# Recognition of the corin FZ domain by a helical minibinder

The target was the FZ domain of human atrial natriuretic peptide-converting enzyme, also called corin, and the starting design was a 66-residue minibinder.

Target sequence: RNTSACMNITHSQCQMLPYHATLTPLLSVVRNMEMEKFLKFFTYLHRLSCYQHIMLFGCTLAFPECIIDGDDSHGLLPCRSFCEAAKEGCESVLGMVNYSWPDFLRCSQFRNQTESSNVSRICFSP

Starting design: MIDPEKERNNAPKSIKELYDKELGDDANERDKVLFQFLLFLLDEGLMSEEEVMQSIKDLYEIKKNS

Modelled complex:
């Protein structure tokens, strides 16, 4: 295979990402909401200061890191532990507006990073 | 495209009137951001108008009791 699905990240709100290449959003919620509106959810949580990496978390969902491995490419979603940290930080703020951590962000959908030194990165963590 | 920061003055009248009545002059910056967030959740279909109005009432009760 000689065609890469990777593309550059140009969105101004996600310039803090430590990588330059992404692919088509993996989560249907990102595809179904407009990108600006999806990110705005996290912008509000950032303005409410509930978790220091909340904008990074939102950006990794919107623009998964594109990993090229030989002839193939795949995307890294945030690790479950990253999701759990975001949920723990922001859950009380969401409760103040009678909202809860949304099902589209349920942390069980994300992978746990293995601690073995022989295993490639399988998810993103700050 | 909805900008909740600009939409505070353009919110549905029932919601704006409730916010102004219950929080209005007593709103700190955090209350204003929470209100803008509620309008965002409404506009994205993540909360109903009834749920948003109840949330405003609940925020007032919390603030009144603090």
């Amino acid at each position: 295979r000689n065609t890469s699905a990777c593309m550059n990240i140009t969105h101004s709100q996600c310039q803090m990402l430590p990588y330059h290449a992404t692919l088509t959003p993996l989560l249907s919620v990102v595809r179904n909401m407009e990108m600006e509106k999806f990110l705005k959810f996290f912008t509000y949580l950032h303005r409410l200061s509930c978790y220091q990496h909340i904008m990074l978390f939102g950006c990794t969902l919107a623009f998964p890191e594109c990993i090229i491995d030989g002839d193939d490419s795949h995307g890294l979603l945030p690790c479950r532990s990253f999701c759990e940290a975001a949920k723990e930080g922001c859950e009380s703020v969401l409760g103040m507006v009678n909202y809860s951590w949304p099902d589209f962000l349920r942390c069980s959908q994300f992978r746990n990073q293995t601690e073995s030194s022989n295993v490639s990165r399988i998810c993103f963590s700050p | 495209m909805i900008d909740p920061e600009k939409e505070r003055n353009n919110a549905p009248k029932s919601i704006k009137e409730l916010y102004d009545k219950e929080l209005g002059d007593d709103a700190n910056e955090r209350d204003k951001v929470l209100f803008q967030f509620l309008l965002f959740l409404l506009d994205e279909g993540l909360m109903s108008e009834e749920e948003v109005m109840q949330s405003i009432k609940d925020l007032y009760e919390i603030k009144k009791n603090s």

The binder laid its third helix across a helical face of the target. At the centre, binder F37 sat among target F41, Y44, L45, L94 and V97, with binder F40 and L41 extending the nonpolar patch. Binder Q36 hydrogen-bonded to target R47, and binder E44 formed a salt bridge with target K37. The following loop and fourth helix met the target segment from M96 to Y99.

Nothing was measured in a laboratory: every structure was computed, and every effect was judged from the predicted interface. Each variant was made from, and compared with, the best design so far, called the parent.

## 1. Q36S

The Q36S change was predicted to help binding, and it was carried forward. On the binder's third helix, glutamine had rested against target Y44 while bonding to target R47. Serine gave up that bond and made two with Y44, one involving backbone. A short hydroxyl side chain may suit close approach to this tyrosine.

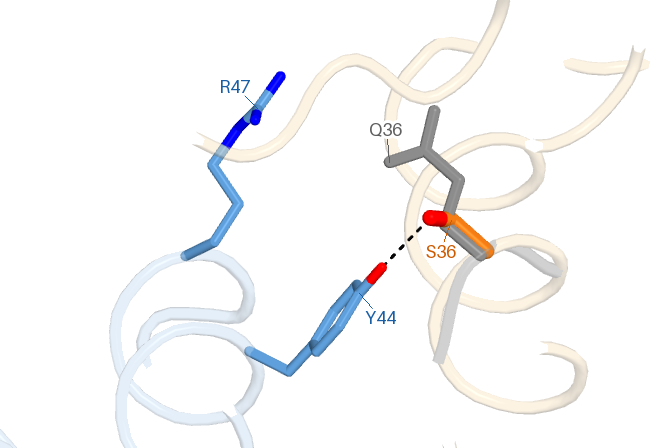
Q36S beside target Y44 and R47, with the old side chain gray, the new one orange and target residues blue. Each close-up shows one of several predicted models, with close polar atoms joined by dashes; the text goes by what most predictions agree on, which may be fewer bonds.

## 2. V33I and L38A

The modelled interaction between the target and the V33I/L38A variant was essentially unaffected, so the parent stayed. Isoleucine kept valine's contacts with target R47 and L48 and also reached Y44. Further along the third helix, alanine still touched target V97. Both changes may have been harmless, or their effects may have cancelled.

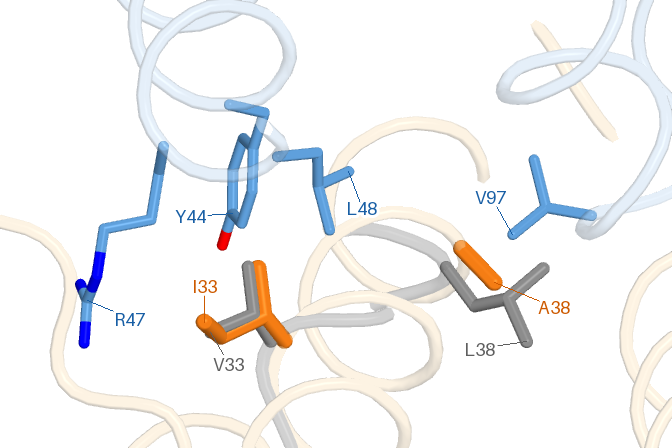
V33I and L38A with target Y44, R47, L48 and V97.

## 3. I2V and V33Q

For I2V with V33Q, predicted affinity fell sharply, and neither was kept. Near the binder's N-terminus, valine lost isoleucine's contact with target T43 and its backbone hydrogen bond to target R47. Glutamine replaced packing against target R47 and L48 with a hydrogen bond to R47, and binder S36 lost its bonds to target Y44. A polar group may be a poor neighbour for L48, although the two changes were not separated.

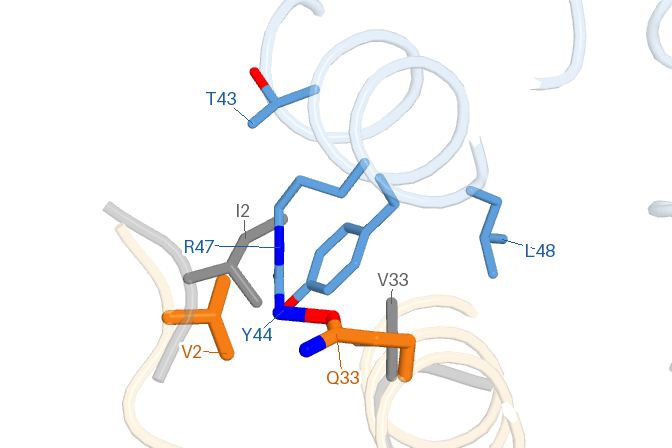
I2V and V33Q with target T43, Y44, R47 and L48.

## 4. E7D and V33I

With E7D and V33I in place, predicted binding was stronger than for the parent, and both were retained. On the binder's first helix, the shorter acid exchanged a salt bridge with target K40 for a hydrogen bond to target Y44. Isoleucine preserved the packing against target R47 and L48. The new bond is a plausible contributor, but neither change was tested alone.

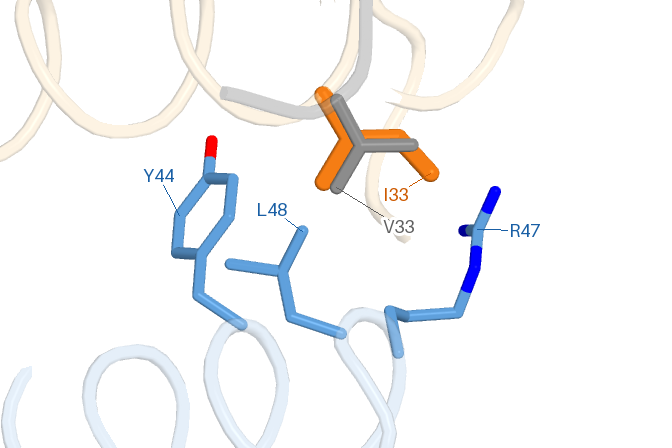
V33I with target Y44, R47 and L48.

## 5. S36A and S55H

The S36A and S55H changes were predicted to hurt binding severely and were dropped. Alanine kept the packing and backbone bond with target Y44 but lacked the hydroxyl for the other bond. On the fourth helix, histidine bonded to the backbone of target M96, giving up serine's bonds to target V97 and N98. Losing either serine could have been costly.

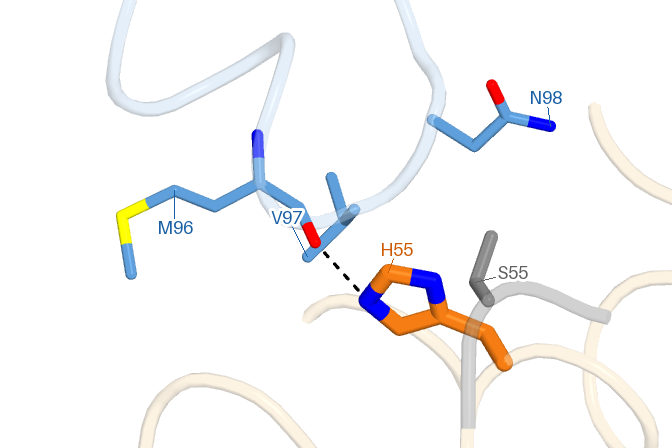
S55H with target M96, V97 and N98.

## 6. M1D and L46K

The computed interaction between the target and the M1D/L46K variant was little altered, and the parent stood. The binder's first residue only grazed the target in either form. In the loop after the third helix, lysine kept leucine's contact with target Y99 but not with F104. Its long hydrocarbon stem can probably stand in for leucine against the tyrosine ring.

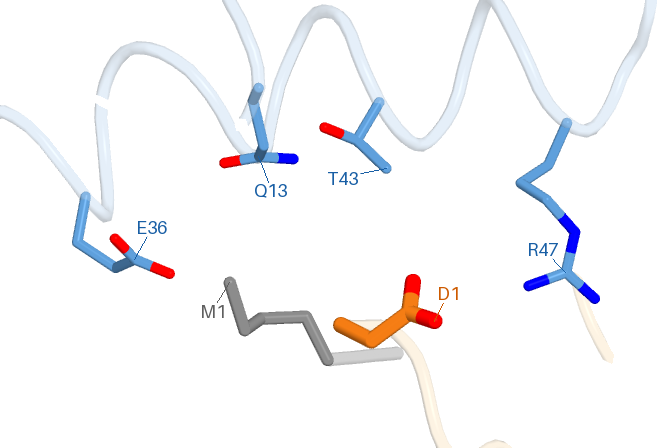
M1D with target Q13, E36, T43 and R47.

## 7. I33T and F37L

Predicted affinity went down for I33T with F37L, and the pair was set aside. Threonine still met target R47 and L48, though with a more polar surface. Leucine retained target F41 and Y44 but no longer reached L45, L94 or V97. Binder D7 and S36 also each lost a hydrogen bond to target Y44. The cost could not be assigned to either change.

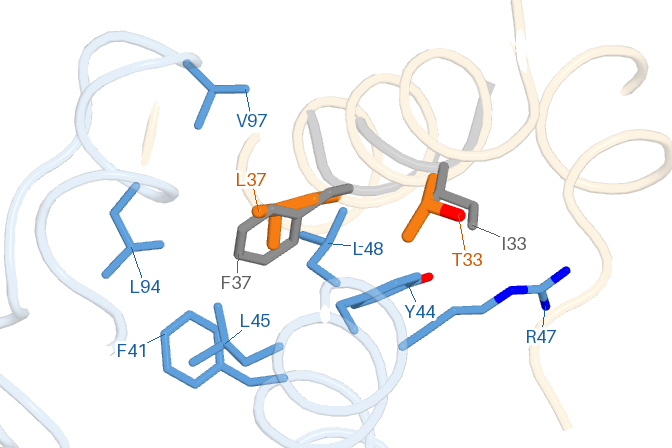
F37L and I33T with target F41, Y44, L45, R47, L48, L94 and V97.

## 8. S36Q and Q54E

With S36Q and Q54E in place, modelled binding was far weaker than for the parent, which was retained. Glutamine still hydrogen-bonded to target Y44, but the backbone bond disappeared, as did the bond from binder D7. Binder position 54 only brushed target N98 before and after. Together with trial 1, this pointed to the longer side chain at 36, though the added charge may have contributed.

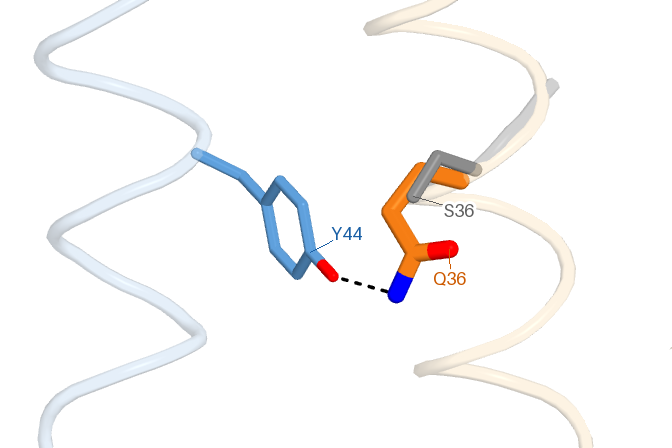
S36Q with target Y44.

## 9. F37I

The F37I change was predicted to be neutral for binding and was not adopted. Of the target residues around phenylalanine, isoleucine touched only Y44, and binder S36 lost its hydrogen bonds to that tyrosine. New salt bridges, from binder D7 to target K40 and binder E29 to target R47, may have compensated. Even so, the contacts did not readily explain why such losses were tolerated.

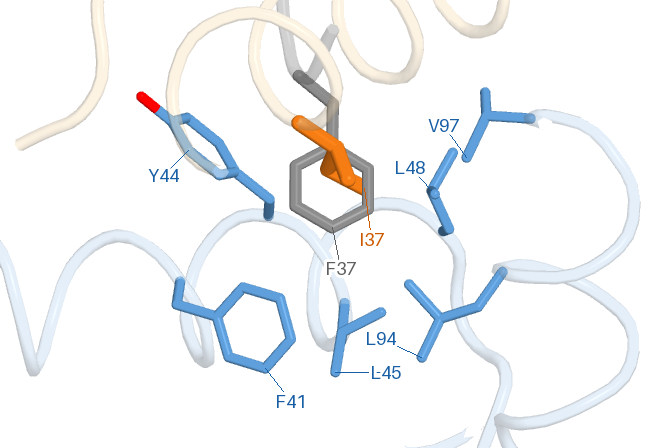
F37I with target F41, Y44, L45, L48, L94 and V97.

## 10. I2L and R8Y

The predicted interaction between the target and the I2L/R8Y variant held level, leaving the parent in place. Leucine kept the contacts with target T43 and Y44 and added K40 and R47. Position 8, on the binder's first helix, made no lasting contact in either form. Wider packing at this edge brought no evident advantage.

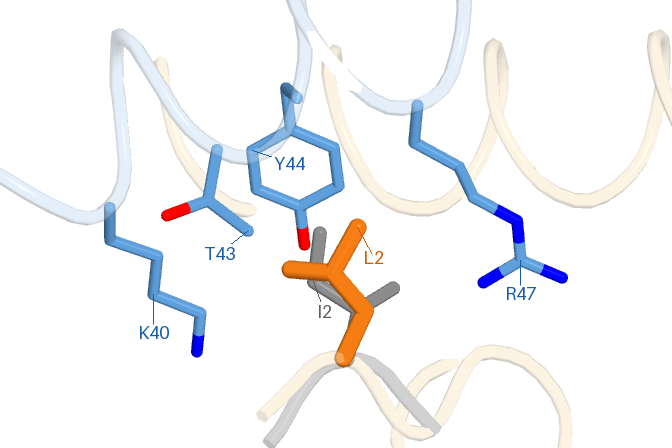
I2L with target K40, T43, Y44 and R47.

## 11. M47F and Q54L

For M47F with Q54L, computed affinity stayed flat, and neither was kept. In the binder's loop, phenylalanine lay against target Y99 as methionine had, while leucine lost glutamine's glancing contact with target N98. Elsewhere, binder F37 gained target Y99 and binder R30 let go of target L48, among other shifts that may have balanced out.

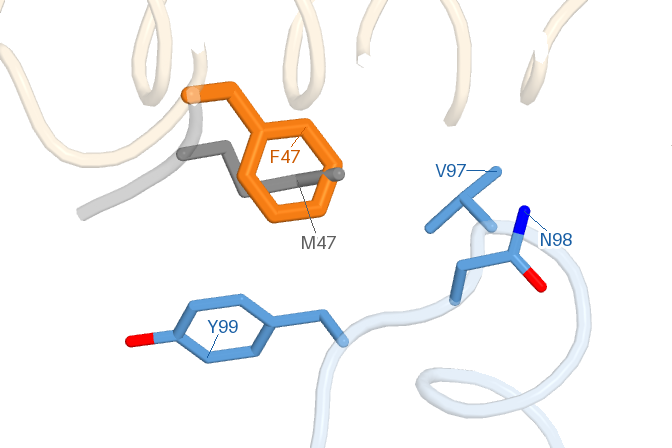
M47F with target V97, N98 and Y99.

## 12. L46K and M47I

With L46K and M47I in place, predicted binding was slightly stronger, and this variant became the parent. Lysine again kept target Y99 and lost F104, while isoleucine packed against target N98 instead of Y99. Binder E29 gained a salt bridge with target R47, although binder D7 lost its bond to target Y44. L46K had brought no gain alongside M1D, which hinted at a role for M47I without isolating it.

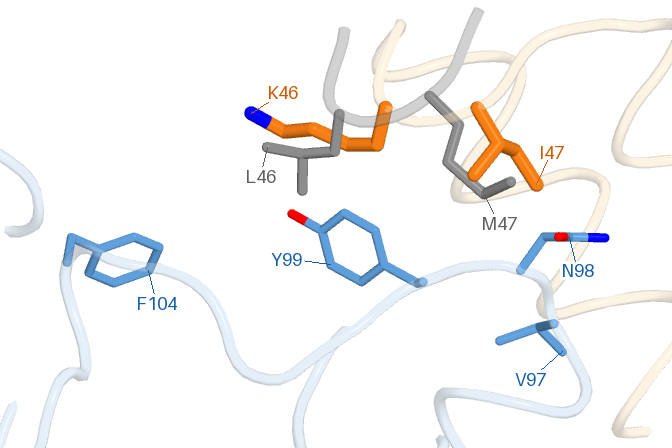
M47I and L46K with target V97, N98, Y99 and F104.

## 13. M1A

The M1A change was neutral for predicted binding, and methionine stayed. Both side chains merely skimmed target K40. As in trial 6, the binder's first residue appeared too peripheral to matter.

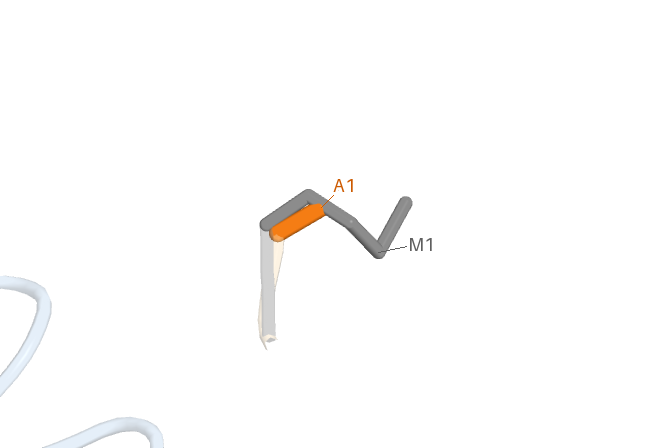
M1A, with no target residue near enough to be drawn.

## 14. L34R and S36Y

The modelled interaction between the target and the L34R/S36Y variant suffered greatly, and the variant was discarded. On the third helix, arginine contacted target M96 in place of L48. Tyrosine packed against target Y44 but made neither of serine's hydrogen bonds. Charge beside a nonpolar patch and bulk at position 36 were both plausible causes.

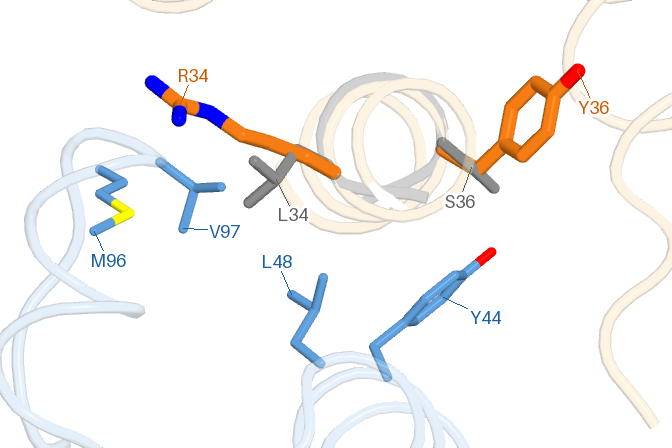
L34R and S36Y with target Y44, L48, M96 and V97.

## 15. L18A and E51Q

Expected affinity was about level for L18A with E51Q, so the parent remained. Position 18, on the binder's second helix, had no stable contact with the target. On the fourth helix, glutamine reproduced glutamate's packing and backbone hydrogen bond with target N98, neither of which should require a charge.

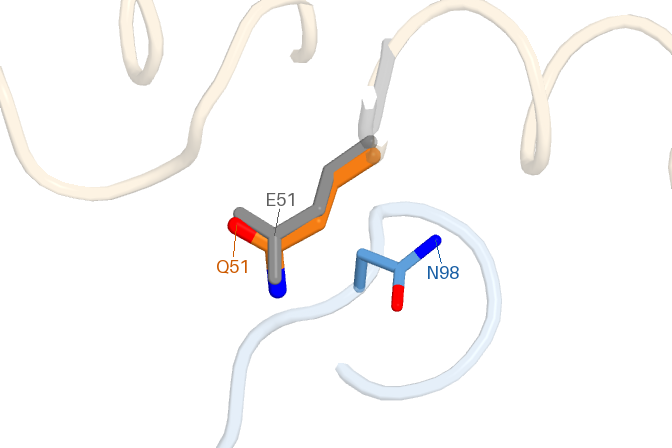
E51Q with target N98.

## 16. S14E and E51Q

With S14E and E51Q in place, predicted binding was about the same as for the parent, and neither was adopted. Position 14, also on the second helix, did not engage the target steadily in either form. Glutamine again preserved the contacts with target N98, suggesting that acid and amide served equally.

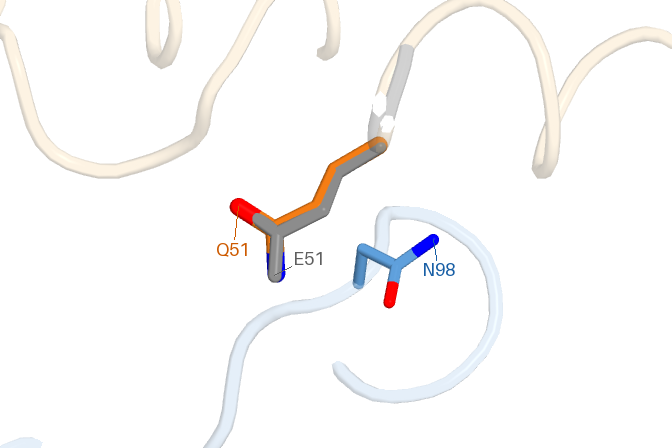
E51Q beside target N98.

## What the target wants from a binder

The best design came from trial 12 and carried E7D, V33I, Q36S, L46K and M47I. Its predicted binding was far better than that of the start, and its interface was modelled with confidence.

Final design: MIDPEKDRNNAPKSIKELYDKELGDDANERDKILFSFLLFLLDEGKISEEEVMQSIKDLYEIKKNS

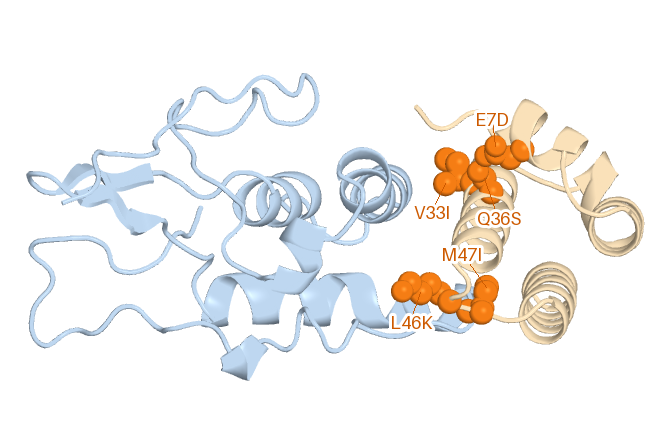
The final complex, with the target pale blue, the binder pale orange and side chains that differ from the start as orange spheres.

The predictions favored a largely nonpolar helical face, formed by binder I33, L34, F37, L38, F40 and L41, against the target surface around F41, Y44, L48 and V97. Within that face, the clearest preference was for serine at binder position 36, small and able to hydrogen-bond to target Y44. Position 33 did best as a branched hydrocarbon. Phenylalanine at 37 reached furthest, although isoleucine was tolerated.

At the rim, the favored design paired binder E29 and E44 with target R47 and K37. It met the target segment from M96 to Y99 with packing from binder K46 and I47 and hydrogen bonds from binder E51 and S55. Binder positions 1, 8, 14, 18 and 51 accepted the changes tried.

The predictions disfavored variants that replaced binder S36, made position 33 polar, or placed arginine at 34, leucine at 37 or histidine at 55. Most of those cautions rested on paired changes, and only the advantage of serine over glutamine at 36 was shown in isolation.